An arginine, which closes the cysteine-containing phosphate-binding motif, marked the site on the target, a protein-tyrosine-phosphatase from Chlamydomonadales.

Target sequence: MGHDSGELVAPELARVTPEVVAEVVKSGDKKTLIVDVRDPHEVAEGRIKDALNVPSSVFKSEDKSALDAVIKEQLAGAEQVVVHCHFSKVRGPTCARALNERLKALGLDSAPEVKVLAGGVAGFMDSFKADPAVAVLPEGGWNPAQK

Starting minibinder, 71 residues: DNYKYYYFLMLKRELERARAGGDAARAMALRDEIDRYLDHIWDEFQRFKREHPGSELVRETEAAMKDHLAQ

Modelled complex:
Amino acid sequence: MGHDSGELVAPELARVTPEVVAEVVKSGDKKTLIVDVRDPHEVAEGRIKDALNVPSSVFKSEDKSALDAVIKEQLAGAEQVVVHCHFSKVRGPTCARALNERLKALGLDSAPEVKVLAGGVAGFMDSFKADPAVAVLPEGGWNPAQK
Amino acid sequence: DNYKYYYFLMLKRELERARAGGDAARAMALRDEIDRYLDHIWDEFQRFKREHPGSELVRETEAAMKDHLAQ
């Protein structure tokens, strides 16, 4: 039901569906970048193909130099950045908000729009784990430790 | 299960203790654990809050979540 929404972290940021992200990956369109904020060991359990892994600690640091480097070096030229974690309930939205606020603080003329993948990688895998064009999985398939 | 919310509250107390003691490495590890845990229980908590609006545990948990997210 579209009316049964819980309280969202970073509700000001737009959410996109797994289908939108899958189309971005399949098209090879680099104007939209996918950013996975999970730890590397979580990423090894399964990931969205071509997603950038930028661990959440980069976004949470009081020292902004690492985040600024990511913006300049990895996000340059993007028109949209879609951020996610495992479920996109807390880590993903929190990092997306931090990124969006930093982009505003830097005053960039052509900053990307920051969005969140609804349902995170878990929701993505519910729909797309069988599609190697968009999902990268280990030998045993999608069996994440976090349920 | 109410255990999930008591566990979160315990982790928050441990984080506060680590910060007060100046143990930055432990505080960072606990913050990361709490963030992963909240991601896991977020929707279930919203349902718990809707189903039990007068619960003291709901009030305590929500206050701790808001405090944590404000940091």

The binder's second helix lay across this arginine, target R91, and the neighboring F87, K89 and V90. All structures and binding changes described here were predicted by computation, not observed. Each design was made from, and compared with, the best design so far.

## Design 1: R36M, L38A

R36M with L38A reduced predicted binding. Binder R36 had formed a salt bridge with target D39 and rested against target R91, while binder L38 had covered target V90. The variant could not be placed reliably, and neither mutation could be blamed alone.

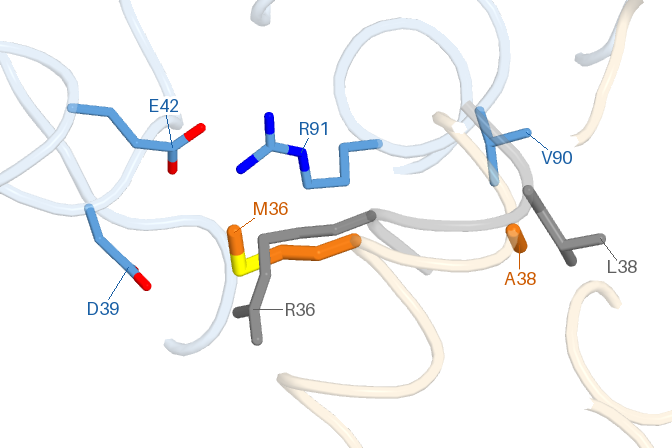
R36M and L38A near target D39, V90 and R91, with old side chains gray, new ones orange and target residues blue. These views use one predicted model apiece and draw its polar contacts as dashes; only those that persist from model to model count as bonds in the text.

## Design 2: H40W

H40W greatly improved predicted binding and was carried forward. The histidine, on helix 2, had only grazed target F87, Q146 and K147, whereas tryptophan packed against these and also H86 and A145. Its larger ring system probably filled space that histidine left open, outweighing a lost hydrogen bond between binder R36 and target Q146.

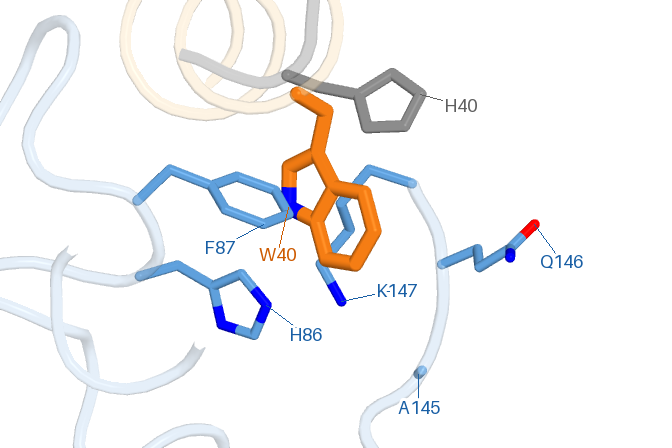
H40W among target H86, F87, A145, Q146 and K147.

## Design 3: D35E, D39L

The calculation strongly disfavored D35E with D39L, and no dependable pose emerged. Binder D35 had paired with target K60, and binder D39 with target R91 and the backbone of V90 and R91. Leucine cannot make such polar bonds, a plausible cause, although the longer acid at position 35 may also have contributed.

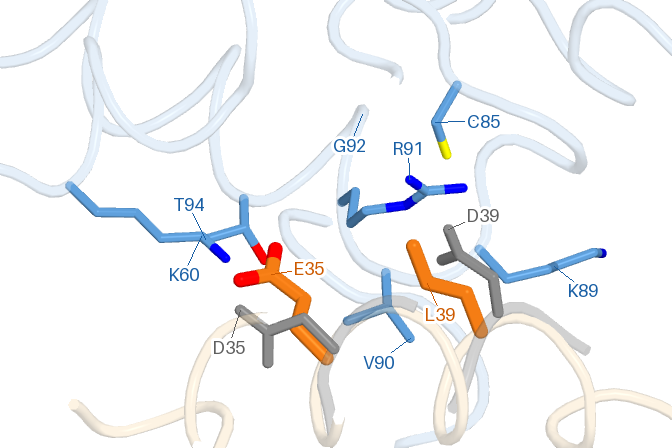
D35E and D39L laid onto the earlier pose, near target K60, V90 and R91.

## Design 4: Y37H

Computed binding went down with Y37H. The tyrosine, on helix 2, had merely brushed target K147, and histidine kept no steady contact. The cost may have been indirect, since binder W40 lost its packing against target H86 and F87, and binder R36 against target K147.

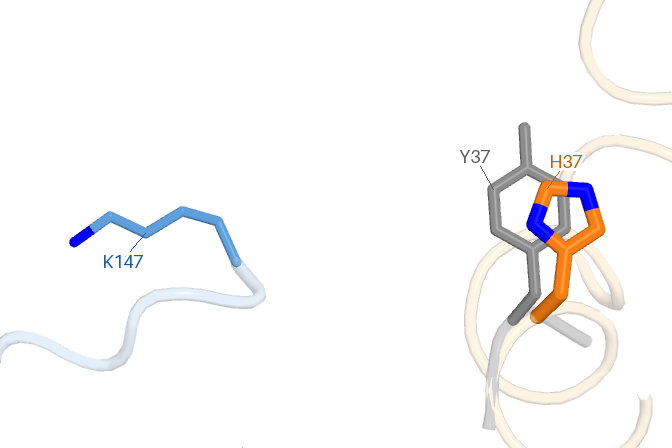
Y37H beside target K147.

## Design 5: W40Y

W40Y underperformed in silico. Tyrosine retained target K147 but gave up H86, F87, A145 and Q146, suggesting that a single aromatic ring could not span the surface covered by tryptophan.

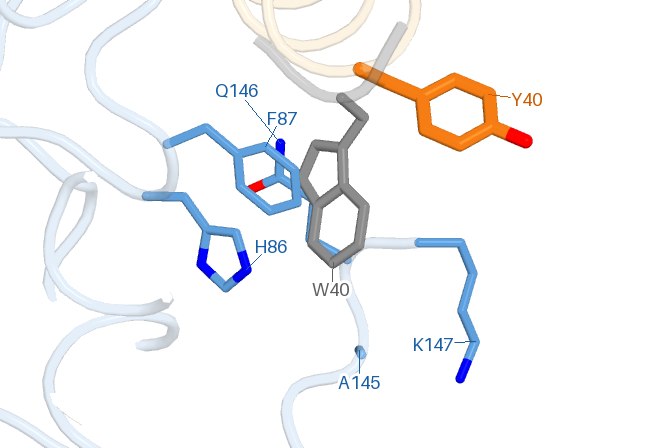
W40Y with target H86, F87, A145, Q146 and K147.

## Design 6: N2L, M28L, E33R, R36Y

Together, N2L, M28L, E33R and R36Y improved predicted binding, and all were kept. Binder Y36 gave up the salt bridge to target D39 but packed against target E42, R91 and K147 and hydrogen-bonded to the K147 backbone. A neutral ring may suit these basic neighbors better than arginine. Binder L28 newly reached target S57 and K60, while positions 2 and 33 had no lasting contacts. No single mutation could be credited.

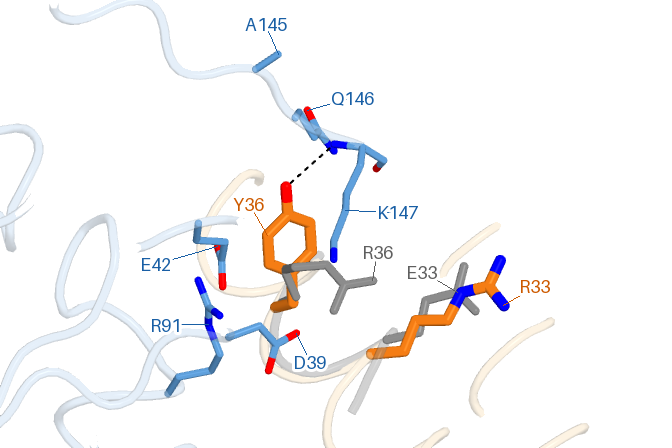
R36Y and E33R with target D39, E42, R91 and K147.

## Design 7: G21A, W40R, P53G, D67A

The combination of G21A, W40R, P53G and D67A was disfavored by the calculation. Only position 40 contacted the target, where arginine kept Q146 but lost H86, F87 and A145. Binder Y36 also lost its hydrogen bond to target K147. A flexible, charged chain probably replaced the broad ring poorly, though the other mutations could have affected the fold.

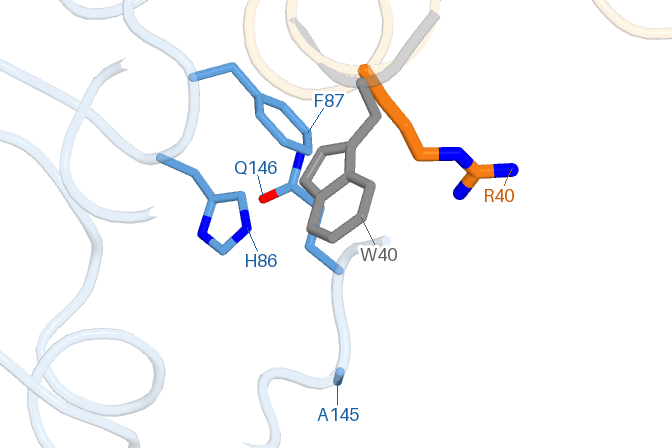
W40R near target H86, F87, A145 and Q146.

## Design 8: L28F, Y36A, Y37I, R50K

Computed binding went down sharply with L28F, Y36A, Y37I and R50K, all on helix 2. Alanine at 36 touched only target R91, losing E42 and K147, which seemed the likeliest cost. Binder F28 exchanged target K60 for S61, binder I37 lost a faint contact with target Q146, and position 50 remained outside the interface.

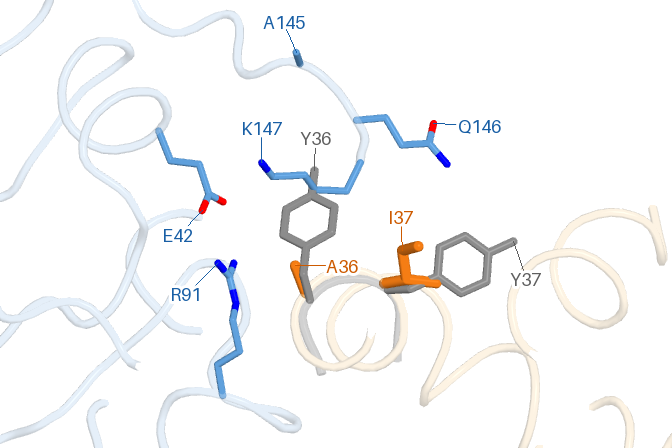
Y36A and Y37I with target E42, R91, Q146 and K147.

## Design 9: L69A

Predicted binding was reduced by L69A, on helix 3. Alanine left target V9 for L8 and a backbone hydrogen bond to target R97. Binder W42 meanwhile lost target V9 and V90, so the leucine may have supported a small hydrophobic cluster.

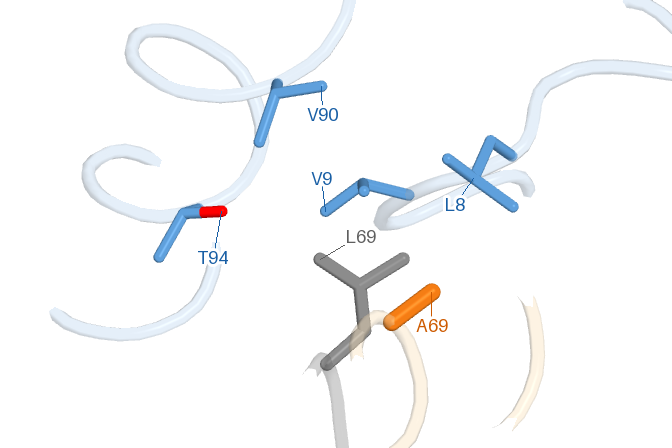
L69A near target L8, V9 and V90.

## Design 10: R31Y, Y36W

R31Y with Y36W underperformed by a wide margin in silico. Binder position 31 still lay against target K60. Tryptophan at 36 kept target R91 and K147 but lost E42 and the backbone hydrogen bond, and binder W40 lost target A145. The extra bulk may have fitted poorly, although neither mutation was tested alone.

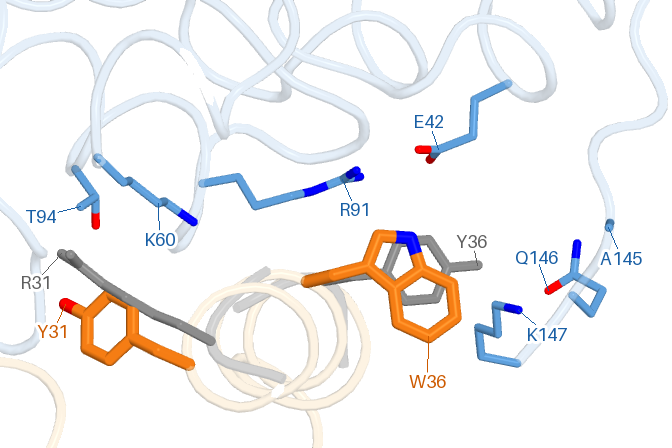
R31Y and Y36W with target E42, K60, R91 and K147.

## Design 11: R31V, W40Y, R50P, L69I

R31V, W40Y, R50P and L69I greatly reduced predicted binding. Binder Y40 reached target H86, F87 and K147 but not A145 or Q146, and binder V31 scarcely met target K60. Isoleucine at 69 preserved contact with target V9. Proline at 50, away from the target, may have compounded these losses by disturbing helix 2.

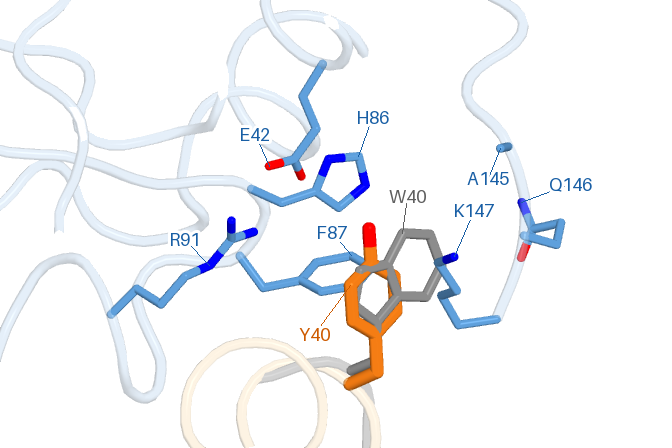
W40Y among target H86, F87, A145, Q146 and K147.

## Design 12: L38S

L38S was strongly disfavored by the calculation. Serine still touched target V90, but a small polar group probably buried the valine less well than leucine had. Nearby, binder D35 lost contact with V90, and binder D32 lost its salt bridge to target K60.

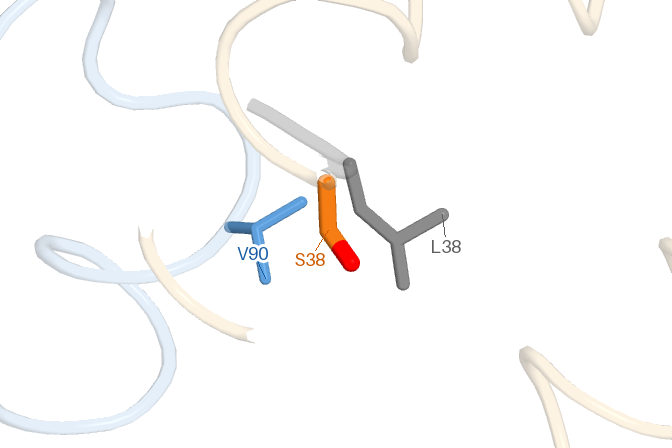
L38S beside target V90.

## Design 13: Y37H, E62D

Y37H with E62D outperformed the best design so far in silico, and both were carried forward. Binder position 37 only grazed target Q146 before and after, and position 62, on helix 3, had no steady partner, so the contacts did not explain the gain. Y37H alone had been disfavored in design 4, but the different background prevented crediting E62D.

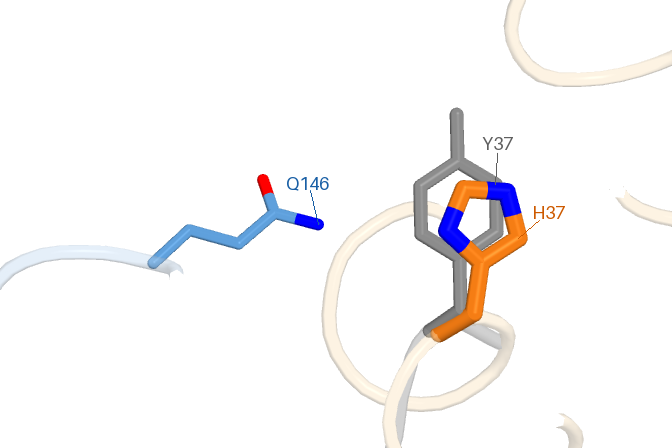
Y37H beside target Q146.

## Design 14: R33E, Y36R, H37Y, W40Y

With R33E, Y36R, H37Y and W40Y, computed binding went down steeply. Binder R36 regained the salt bridge to target D39 but lost target E42, Q146 and K147 and brought positive charge close to target R91. Binder Y40 held only target H86 and F87, and positions 33 and 37 lost marginal contacts. Releasing the target's C-terminal end was a plausible cause.

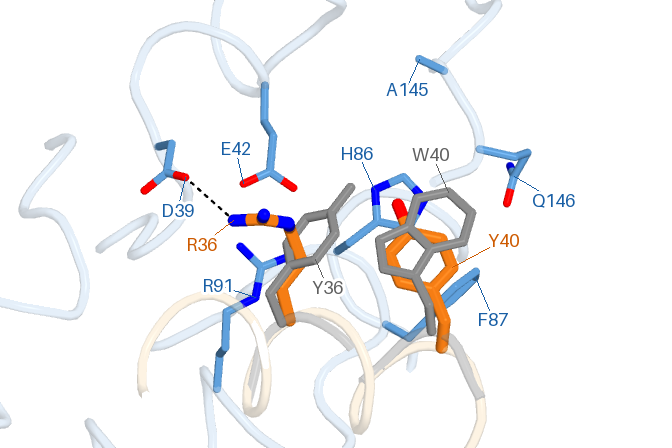
Y36R and W40Y with target D39, H86, F87 and R91.

## Design 15: L69Y

L69Y reduced predicted binding. Tyrosine packed against target V9 as leucine had, so the direct contact offered no explanation. Binder D62 came close to target E7, possibly adding repulsion between the acids.

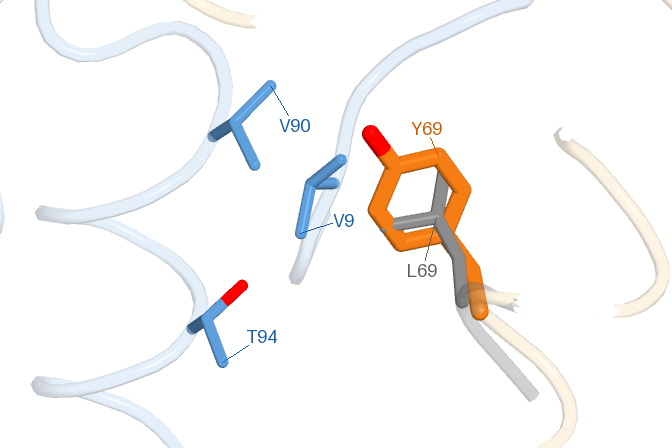
L69Y near target V9, V90 and T94.

## Design 16: W42N

The calculation disfavored W42N. This helix 2 tryptophan had lain against target V9, K89 and V90 and hydrogen-bonded to the backbone of target E7. Asparagine only brushed target L8 and was presumably too small and polar to bridge those loops.

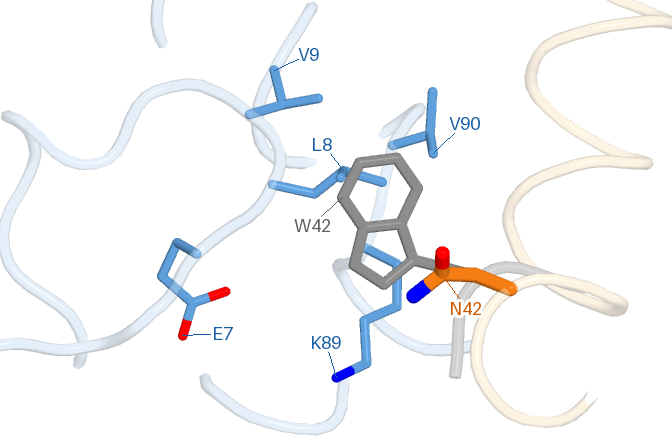
W42N with target E7, L8, V9, K89 and V90.

## Design 17: L28A, Y36R

L28A with Y36R underperformed in silico. Alanine at 28 no longer reached target K60 or S61. Arginine at 36 paired with target D39 but lost target E42, Q146 and the K147 hydrogen bond. Reduced packing and repulsion from target R91 could both have contributed.

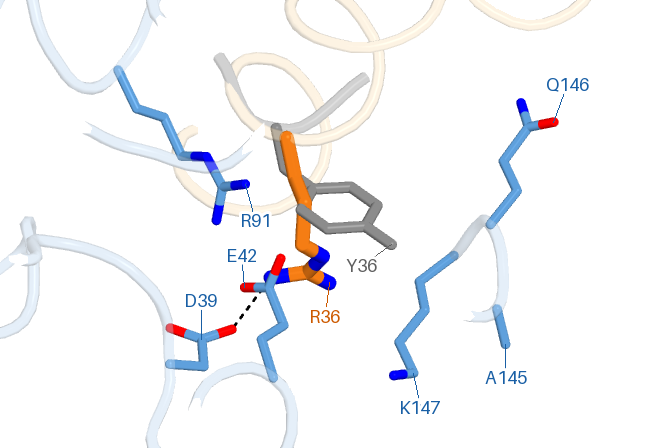
Y36R near target D39, E42, R91 and K147.

## Design 18: Y36R, W40H

Predicted binding was greatly reduced by Y36R with W40H, which restored two starting residues. Binder R36 formed salt bridges with target D39 and E42 but again sat beside target R91, and binder H40 hardly reached target F87 and Q146. The added ion pairs apparently could not replace the aromatic packing.

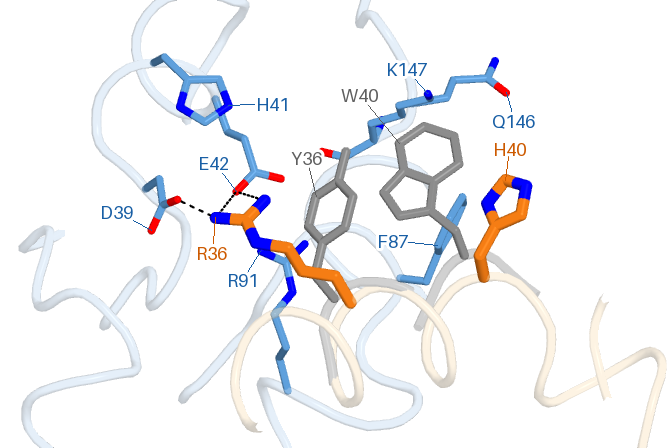
Y36R and W40H with target D39, E42, F87, R91 and Q146.

## Design 19: Y36F, D39V

Y36F with D39V was heavily disfavored by the calculation and gave no reliable pose. Binder D39 had hydrogen-bonded to the backbone of target F87, K89 and V90 and paired with target R91, much as a phosphate might. Valine cannot do this, which probably mattered, although binder position 36 also lost its hydroxyl.

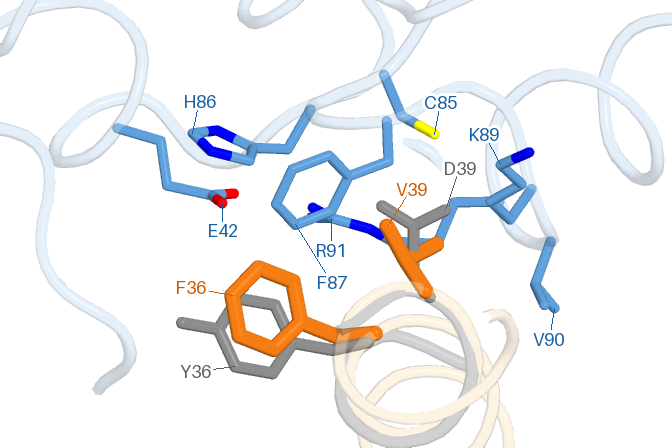
Y36F and D39V laid onto the earlier pose, near target F87, K89, V90 and R91.

## What the predictions favored

Design 13 was the best overall and far outperformed the start in silico, carrying N2L, M28L, E33R, R36Y, Y37H, H40W and E62D.

Final sequence: DLYKYYYFLMLKRELERARAGGDAARALALRDRIDYHLDWIWDEFQRFKREHPGSELVRETDAAMKDHLAQ

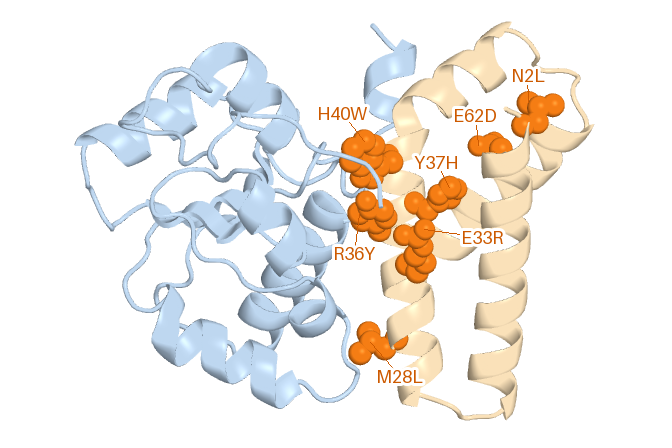
The final complex, with the target pale blue, the binder pale orange and side chains that differ from the start as orange spheres.

The predictions favored a helix that offered acids to the target's basic residues and surrounded them with large, well-fitted side chains. Binder D39 engaged the phosphate-binding loop and target R91, binder D32 and D35 paired with target K60, and binder D43 with target K89. Tryptophan at 40, spanning target H86, F87 and the C-terminal end, was the clearest single gain. Tyrosine at 36 appeared to be preferred beside target R91, although that position always changed alongside others. Binder L38, W42 and L69 covered the hydrophobic patch at target V9 and V90, while binder L28 extended the interface to target K60 and S61.

The calculation disfavored other residues tried at 40, small polar ones at 38 and 42, and alanine or tyrosine at 69. On the less direct evidence of combined mutations, it also disfavored a hydrophobic residue at 39 and arginine, alanine or tryptophan at 36.